Changes at a nanobody interface with a Zona occludens toxin N-terminal domain-containing protein

This target surface sets a nanobody a mixed chemical problem. Nonpolar target residues such as Phe20, Val136 and Ile138 want to be buried, yet they lie close to an acidic helix bearing Asp129, Glu132 and Glu133. A binder must therefore cover the greasy patch while giving the charged and polar groups suitable partners. The target is a Zona occludens toxin N-terminal domain-containing protein from Eubacteriaceae, possibly one domain of it. All structures and outcomes here are computed estimates of interface quality; no experiment stands behind them.

Target sequence: MISLICGENGTGKTKKIIEFANNALKTSKGQIVFIDIRGNSFSNLNREIRFINVKEFSVKGREKFLGFIKGLVAENYDIDKIYVDNLLDITNSTIYDLELIFQDLKEIEDKYQVHFVFSINCNREYLRDFIEENIVSII

Starting nanobody: QVQLVESGGGLVRTGGSLRLSCAASGSTLGILATKWYRQAPGLQREWIATITNDGSTNYASSVEGRFTGSRENEETVYLYLNNLEPEDTAVYYCEVVDLYDLSSYWGQGTQVTVSS

Structure prediction before any mutation:
């Protein structure tokens, strides 16, 4: 249920994940949350989407990000989908760390019944199969 | 509600080719991606290909260069299996990912058997 949008910087992956978040309002049974670290997504998001810039809370790195997500979903049971732009930047991680990050996030998905959608900066020629099988869009 | 039907499986000799199809029906058609998987007896299900709604494709390393996916229309995707080997023997499944809520729908599978 983790969904990846994969692309290099400057290929439009931020625009694509914003488009998916706005479209999700049509079918969502709960709240849509959009998380970034750069803060430039807010003006393009539908006002019904809860926007969070994690830089304002000094959330960077895997453990802080996971703690933030756990706090968010524990407080708000109405969250249906969580979109995260530039996951590797927020978690201060490389593409090689994604398997461990996904293990932790899958447990959160199962427990709280939320769906994660992530954008990552990636070189599509060298992706491993475990990354590629979660990809739903390549930019 | 989306219903998926895989077809085109069968028995083929080593080196042969098949065309599988994944047809979606009974839905409002917002399809983001169609994915192909296979499961050989006693093994875990293996992802093999993704075809997105814009026609872009990516493949598992195990099949790249031999298998080719294409989207015929919003409802139907093909997977061309070329240069088949006995190790390609499996039940082949398609999964459709909804464009809006990213829900998954699965077919029942189609058997591919490659003989020596």
């Amino acid at each position: 249920m983790i969904s990846l949008i994969c692309g290099e910087n400057g290929t439009g992956k931020t625009k694509k994940i914003i488009e998916f978040a706005n479209n999700a309002l049509k079918t969502s049974k709960g709240q849509i949350v959009f998380i970034d670290i750069r803060g430039n997504s807010f003006s393009n998001l539908n006002r019904e989407i809860r926007f969070i810039n994690v830089k304002e809370f000094s959330v960077k790195g895997r453990e802080k990000f996971l703690g933030f997500i756990k706090g968010l979903v524990a407080e708000n049971y109405d969250i249906d989908k969580i979109y995260v732009d530039n996951l590797l930047d927020i978690t201060n991680s490389t593409i090689y760390d994604l398997e461990l990050i996904f293990q932790d996030l899958k447990e959160i998905e199962d427990k709280y019944q939320v769906h994660f959608v992530f954008s990552i900066n990636c070189n599509r020629e060298y992706l491993r199969d475990f990354i590629e099988e979660n990809i739903v869009s390549i930019i | 509600q989306v219903q998926l039907v895989e077809s085109g499986g069968g028995l083929v000799r080593t080196g042969g080719s098949l065309r599988l199809s994944c047809a979606a029906s009974g839905s409002t058609l917002g399809i983001l991606a169609t994915k192909w998987y296979r499961q050989a007896p006693g093994l875990q299900r293996e992802w093999i290909a993704t075809i997105t709604n814009d026609g872009s494709t990516n493949y598992a390393s195990s099949v790249e260069g031999r298998f080719t996916g294409s989207r015929e229309n919003e409802e139907t995707v093909y997977l061309y299996l070329n240069n088949l080997e006995p190790e390609d023997t499996a039940v082949y499944y398609c999964e459709v990912v909804d464009l809006y809520d990213l829900s998954s729908y699965w077919g029942q599978g189609t058997q591919v058997t490659v003989s020596s």

Residues are numbered sequentially along each chain shown, not by an antibody scheme. In the starting model, binder Leu32 (CDR1) and Val97 (CDR3) pack against target Val136, and Leu102 (CDR3) against Val117. Binder Lys35 (CDR1) hydrogen-bonds to the backbone of Glu133, Asn58 (CDR2) hydrogen-bonds to Glu132, and Tyr100 (CDR3) packs on Asn23. Framework residues Trp47 and Ser61 meet the acidic helix. Each trial below alters the parent, meaning the best design so far.

1. The first trial makes Thr52→Leu in CDR2. Predicted binding is stronger, and the change is carried forward. Thr52 has no steady contact with the target, whereas Leu52 packs on Val136 and Ile138. The likely reason is that a larger, nonpolar side chain suits these nonpolar neighbors better than threonine does.

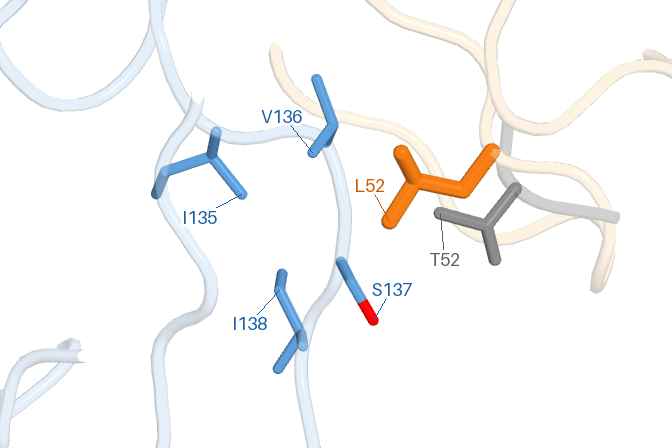
Close-up of Thr52→Leu, with the old side chain in gray, the new one in orange and target residues Ile135, Val136, Ser137 and Ile138 in blue. These views use one predicted model apiece and draw its polar contacts as dashes; the text follows the consensus of the predictions, so the two can differ.

2. Trial 2 combines Leu32→Ala in CDR1 with Leu99→Phe and Asp101→Asn in CDR3. Predicted binding is weaker, so the parent stands. Leu32 packs on target Phe20 and Val136; Ala32 keeps only a slight touch on Val136. Phe99 gains packing on Phe20, while Asn101 retains the hydrogen bonds to Thr27 and Lys81 and adds packing on Lys81. Alanine's small size may cost more than these gains return, though the trial does not separate the three changes.

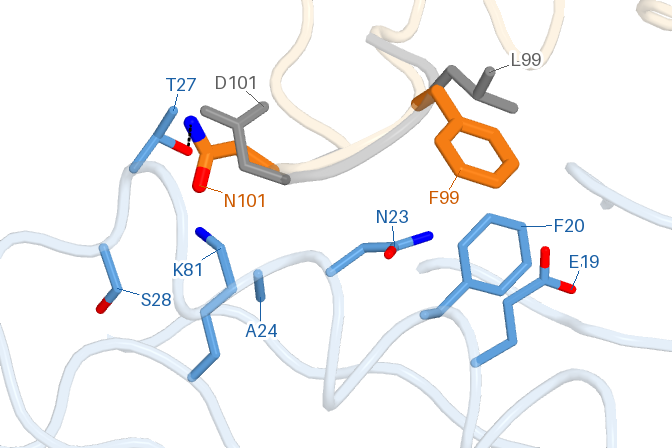
Close-up of Leu99→Phe and Asp101→Asn, with target residues including Phe20, Thr27 and Lys81.

3. Here Leu32→Ile is paired with Ser103→Ala in CDR3. The pair gives weaker predicted binding and is not kept. Ile32 still packs on Phe20 and Val136, and residue 103 makes only marginal contact before and after, shifting from Lys81 to Met1. Elsewhere, Asp101 loses its backbone hydrogen bond to Lys81, while Leu99, Tyr100 and Leu102 gain contacts. This mixed balance does not explain the result.

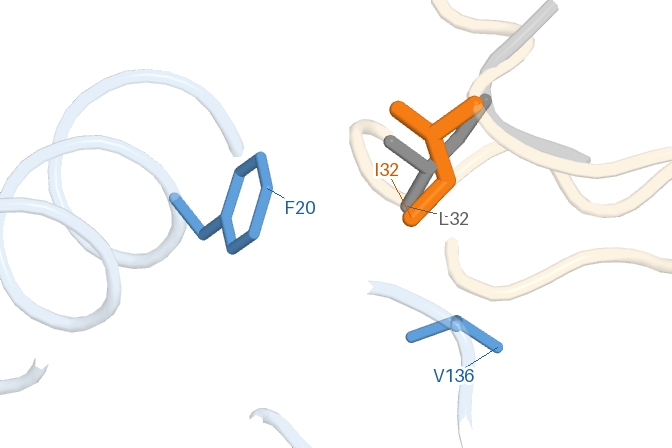
Close-up of Leu32→Ile beside target residues Phe20 and Val136.

4. Two CDR1 changes, Leu32→Trp and Lys35→Phe, are made together. Predicted binding is much weaker, and the parent is retained. The model offers no trustworthy placement for the variant, so its new contacts cannot be read. In the parent, the Lys35 side chain hydrogen-bonds to the backbone of Glu133. Phenylalanine's side chain cannot form that bond, which may contribute, but the effect of Trp32 is not isolated.

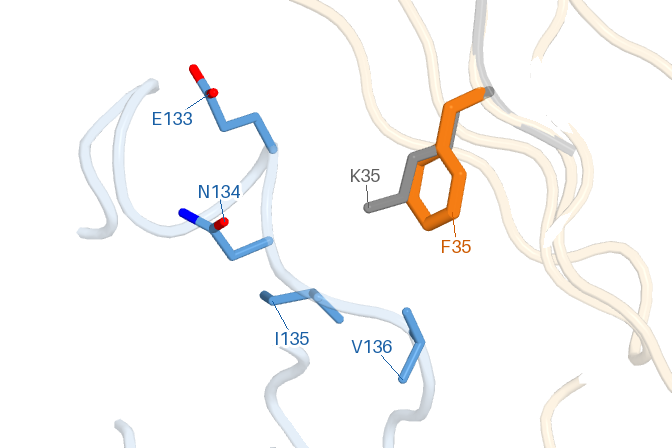
Close-up of Lys35→Phe, the variant laid onto the earlier design's pose, with target residues Glu133, Asn134, Ile135 and Val136.

5. Leu32→Trp returns, this time with Leu52→Asn in CDR2. The outcome is again much weaker predicted binding, and neither change is adopted. The parent's two leucines pack on the nonpolar patch, Leu32 on Phe20 and Val136, Leu52 on Val136 and Ile138. Asn52 would put a polar group where a nonpolar one packs, a plausible penalty. With no reliable pose, the shares of the two changes remain unknown.

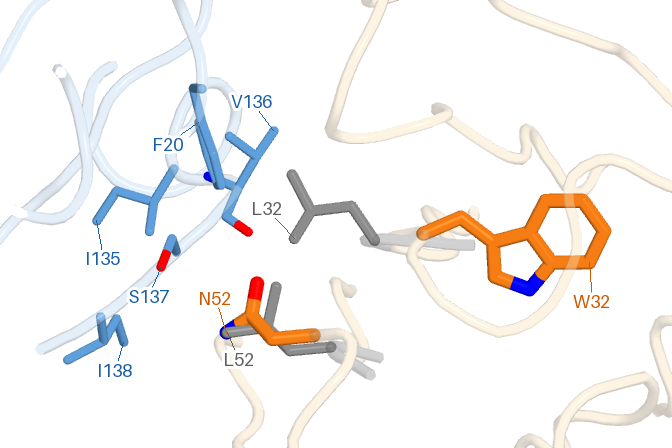
Close-up of Leu32→Trp and Leu52→Asn, with target residues Phe20, Ile135, Val136, Ser137 and Ile138.

6. In CDR3, Val97→Pro and Ser104→Ile are introduced together. They leave predicted binding much weaker, and the parent continues unchanged. Val97 packs on target Val136, while Ser104 has no steady target contact. Proline's rigid ring may disturb the loop at position 97, but the variant's pose is too uncertain to test this or to clear Ile104.

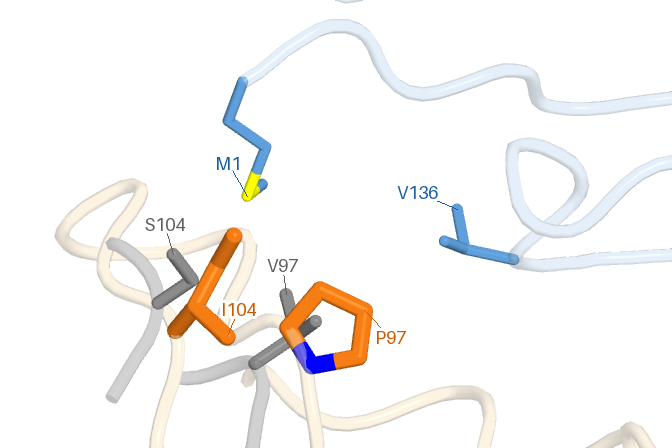
Close-up of Val97→Pro and Ser104→Ile, with target residues Met1 and Val136.

7. Val97→Ile and Tyr100→Met, both in CDR3, form the next pair. Predicted binding is essentially unchanged, and the parent is kept. Ile97 packs on Val136 just as valine does. Met100 keeps the packing on Asn23 and adds Lys26. The near-even result fits the preserved packing, since each replacement is also a sizeable, largely nonpolar side chain.

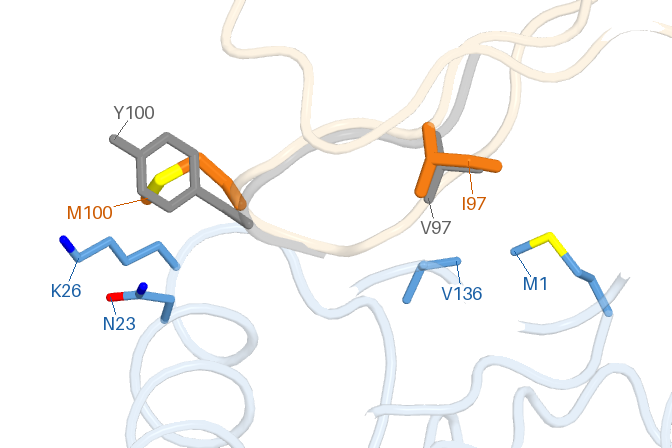
Close-up of Val97→Ile and Tyr100→Met, with target residues Met1, Asn23, Lys26 and Val136.

8. Leu32→Met is tried alone in CDR1. Predicted binding is much weaker, and leucine stays. Leu32 packs on Phe20 and Val136, but the methionine variant has no dependable modelled pose from which to read a replacement contact. Methionine is also nonpolar, so polarity does not account for so large a drop, and the available contacts leave it unexplained.

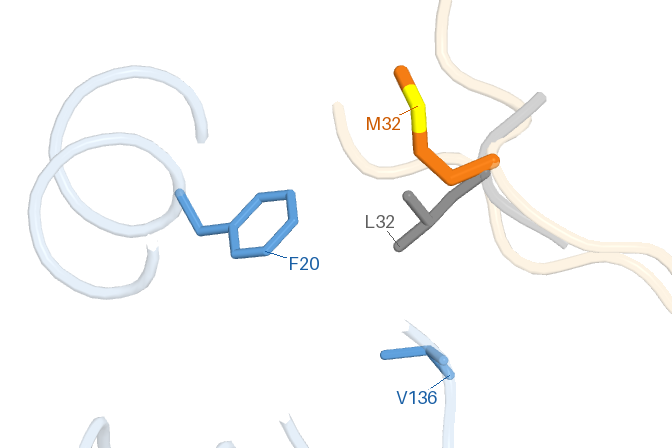
Close-up of Leu32→Met, the variant laid onto the earlier design's pose, with target residues Phe20 and Val136.

9. Trial 9 makes the single CDR3 change Ser103→Asp. Predicted binding falls to much weaker, and the change is dropped. Ser103 only grazes target Lys81. An acid near a lysine might be expected to help, yet the model settles on no convincing arrangement for Asp103. Nothing in the contacts explains the loss.

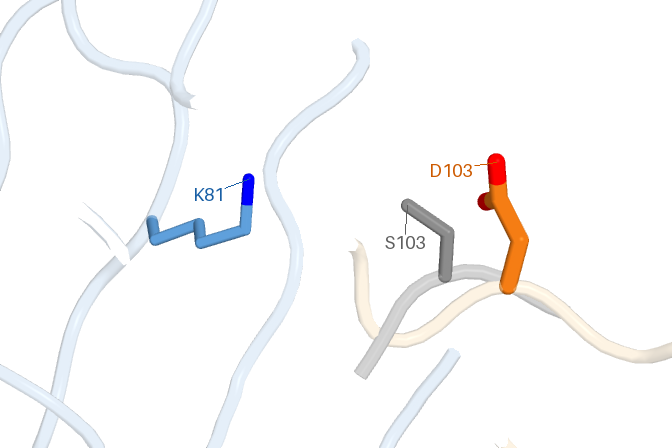
Close-up of Ser103→Asp beside target residue Lys81.

10. Leu29→Val trims a nonpolar side chain in CDR1. Predicted binding stays about the same, and the parent keeps its leucine. Neither Leu29 nor Val29 makes a steady contact with the target, which fits the lack of effect.

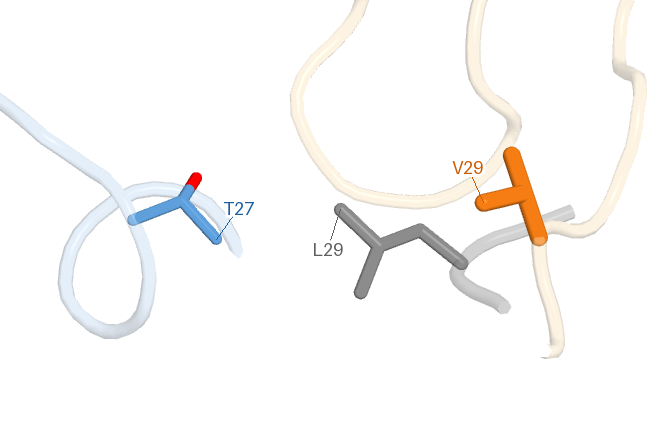
Close-up of Leu29→Val, with target residue Thr27.

11. In CDR2, Asn58→Glu replaces a neutral side chain with an acidic one. Predicted binding is much weaker, and asparagine remains. In the parent, Asn58 packs on target Glu132. Repulsion between two negative charges is the likely problem, although the variant's own contacts cannot be confirmed without a confident pose.

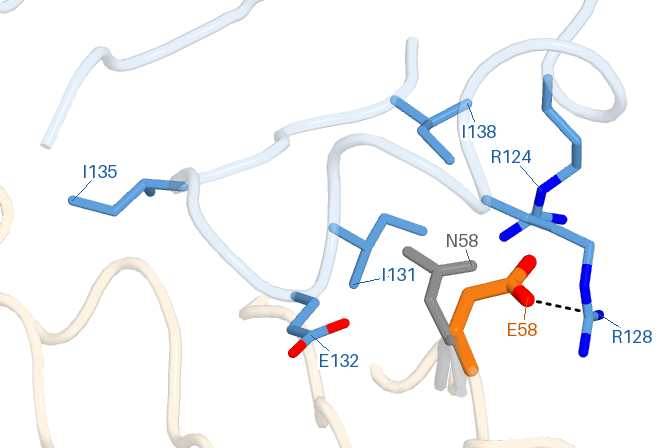
Close-up of Asn58→Glu, with target residues Arg124, Arg128, Ile131, Glu132, Ile135 and Ile138.

12. Three changes come together: Leu32→His in CDR1, Tyr59→Arg in CDR2 and Asp101→Ser in CDR3. Predicted binding is stronger, and all three enter the new parent. His32 exchanges packing on Phe20 and Val136 for a hydrogen bond to, and packing on, Ser137. Arg59, like Tyr59, only brushes Asp129. Ser101 packs on Thr27 but gives up the hydrogen bonds to Thr27 and Lys81. Leu52 loses Val136, while Ala33 gains it and Leu99 gains both Phe20 and Val136. These new nonpolar contacts may compensate for those lost, but no single change can claim the improvement.

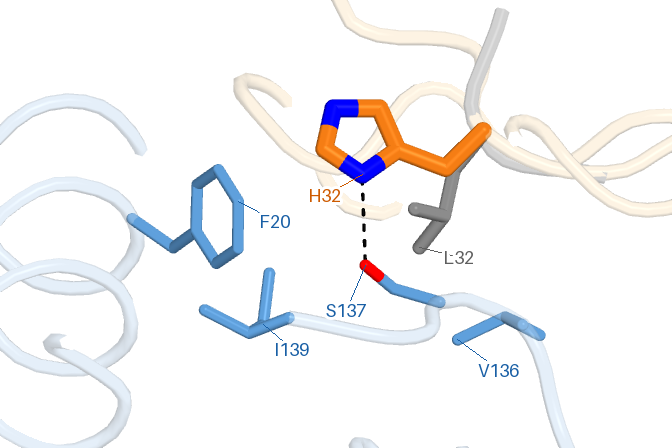
Close-up of Leu32→His, the old binder laid onto the new pose, with target residues Phe20, Val136, Ser137 and Ile139.

13. The next trial joins Lys35→Asn in CDR1 to Tyr100→Asp in CDR3. Predicted binding is much weaker, and the parent stands. Tyr100 hydrogen-bonds to Glu19, packs on Glu19, Phe20 and Asn23, and shares a backbone hydrogen bond with Ala24; Asp100 barely reaches Arg128. Lys35's bond to the Glu133 backbone gives way to one from Asn35 to Lys16. Aspartate lacks the aromatic ring needed to replace tyrosine's packing, a probable part of the loss. The whole pose also shifts, so the two effects cannot be separated.

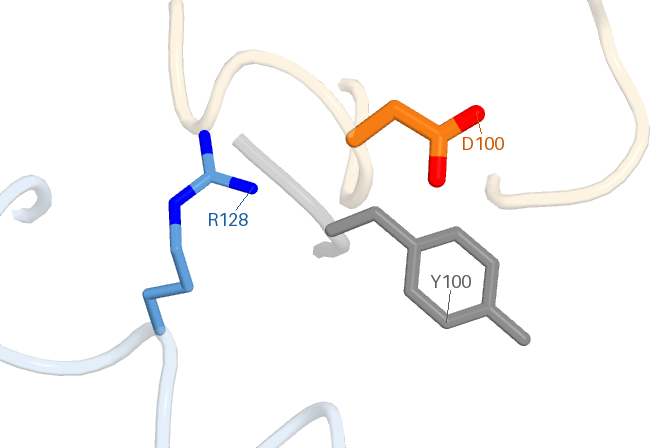
Close-up of Tyr100→Asp, the old binder laid onto the new pose, with target residue Arg128.

14. Asn58→Arg in CDR2 is combined with Ser104→Pro in CDR3. Predicted binding is stronger, and both changes are carried forward. Asn58 hydrogen-bonds to Arg124 and Glu132 and packs on Glu132; Arg58 keeps that packing and forms a salt bridge with Glu132. Pro104 packs on Met1, which Ser104 only grazes. Lys35 also gains a bond to the Ile135 backbone, and Arg59 a backbone hydrogen bond to Tyr126. Opposite charges at position 58 offer a sensible reason, but Pro104 may share the credit.

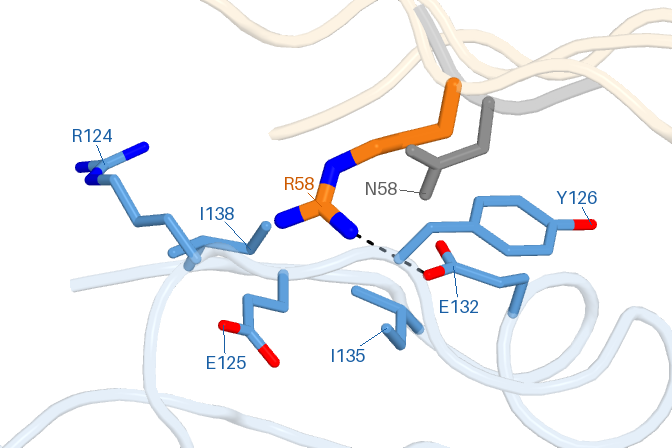
Close-up of Asn58→Arg, with target residues Arg124, Glu125, Tyr126, Glu132, Ile135 and Ile138.

15. His32→Leu restores the original CDR1 residue within the current parent. Predicted binding is weaker, so histidine stays. Leu32 regains packing on Phe20 and Val136 but loses the hydrogen bond to Ser137, which its nonpolar side chain cannot make. Lys35's bond to the Ile135 backbone and Arg59's backbone bond to Tyr126 also disappear. New packing by Leu52 on Val136 and Arg58 on Ile138 does not offset the change. Losing polar contacts is the likely cause.

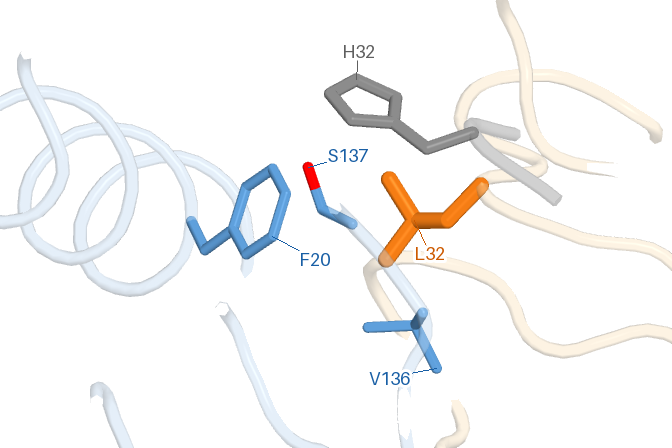
Close-up of His32→Leu, with target residues Phe20, Val136 and Ser137.

16. Gly30→Asp and His32→Leu in CDR1 accompany Arg58→Leu in CDR2. Together they make predicted binding weaker, and none is kept. Residue 30 has no steady target contact in either form. Leu32 again trades Ser137 for Phe20 and Val136. Leu58 packs on Ile135 but cannot replace arginine's salt bridge with Glu132, a likely cost. Because His32→Leu is already unfavorable alone, the share due to position 58 is uncertain.

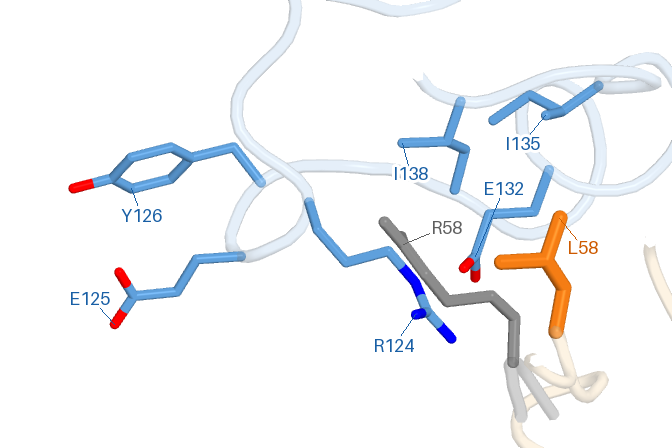
Close-up of Arg58→Leu, with target residues Arg124, Glu125, Tyr126, Glu132, Ile135 and Ile138.

17. His32→Tyr tests another aromatic residue in CDR1. Predicted binding is much weaker, and the parent is retained. Tyr32 loses the contacts with Ser137 and only skims Phe20 and Val136. New hydrogen bonds from Ile31, Ala33 and Thr50 appear, but Arg59 loses its bond to Tyr126, Ser61 one to Asp129, and Tyr100 its shared backbone bond with Ala24. Tyrosine's greater bulk may fit poorly here.

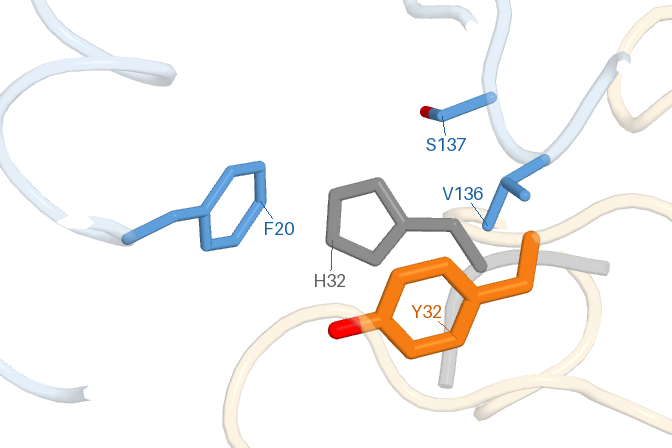
Close-up of His32→Tyr, with target residues Phe20, Val136 and Ser137.

The overall best is the design from trial 14. Its predicted binding is much stronger than that of the starting nanobody, and its modelled interface is confident. It carries Leu32→His, Thr52→Leu, Asn58→Arg, Tyr59→Arg, Asp101→Ser and Ser104→Pro.

Final nanobody: QVQLVESGGGLVRTGGSLRLSCAASGSTLGIHATKWYRQAPGLQREWIATILNDGSTRRASSVEGRFTGSRENEETVYLYLNNLEPEDTAVYYCEVVDLYSLSPYWGQGTQVTVSS

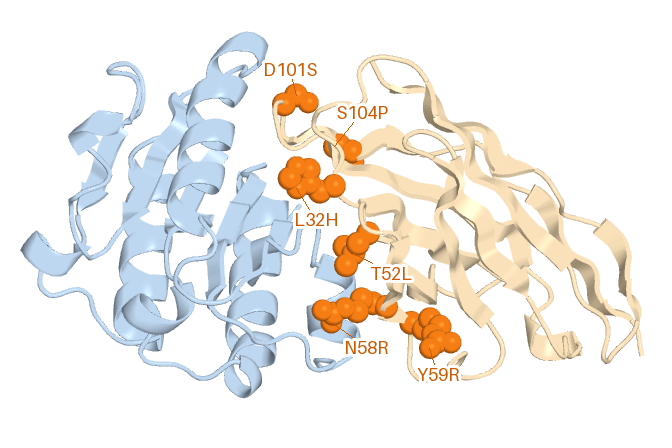
The whole final complex, with the target in pale blue, the binder in pale orange and the side chains that differ from the start shown as orange spheres.

What this target wants from a binder, as far as the predictions show, is nonpolar packing bordered by well-placed polar and positive groups. At position 52 they favor leucine over threonine, packing near Val136 and Ile138. At position 97 they favor valine, with isoleucine apparently tolerated; proline is a risk, though it was tried only in company. Leu99 and Leu102 supply further nonpolar contact in the final model.

Position 32 is the most sensitive. In the final setting the predictions favor histidine, which reaches Ser137, over leucine and especially tyrosine. In the earlier setting leucine outperforms methionine, and combinations containing alanine, isoleucine or tryptophan also do poorly. Nonpolar character alone is therefore no guide here.

Beside Glu132, position 58 calls for a positive or neutral side chain. Arginine is favored, though it arrived with Pro104, and glutamate is best avoided. Lysine at 35 is worth keeping for its bonds to the target backbone, although its replacements were never tested alone. Position 100 suits a sizeable side chain that packs near Phe20 and Asn23: tyrosine serves well, methionine appears tolerable, and aspartate looks unsuitable, with the caveat that both were tested in pairs. Aspartate at 103 is also disfavored, for reasons the contacts do not reveal. The parts played by Arg59, Ser101 and Pro104 remain open, since none was tested by itself.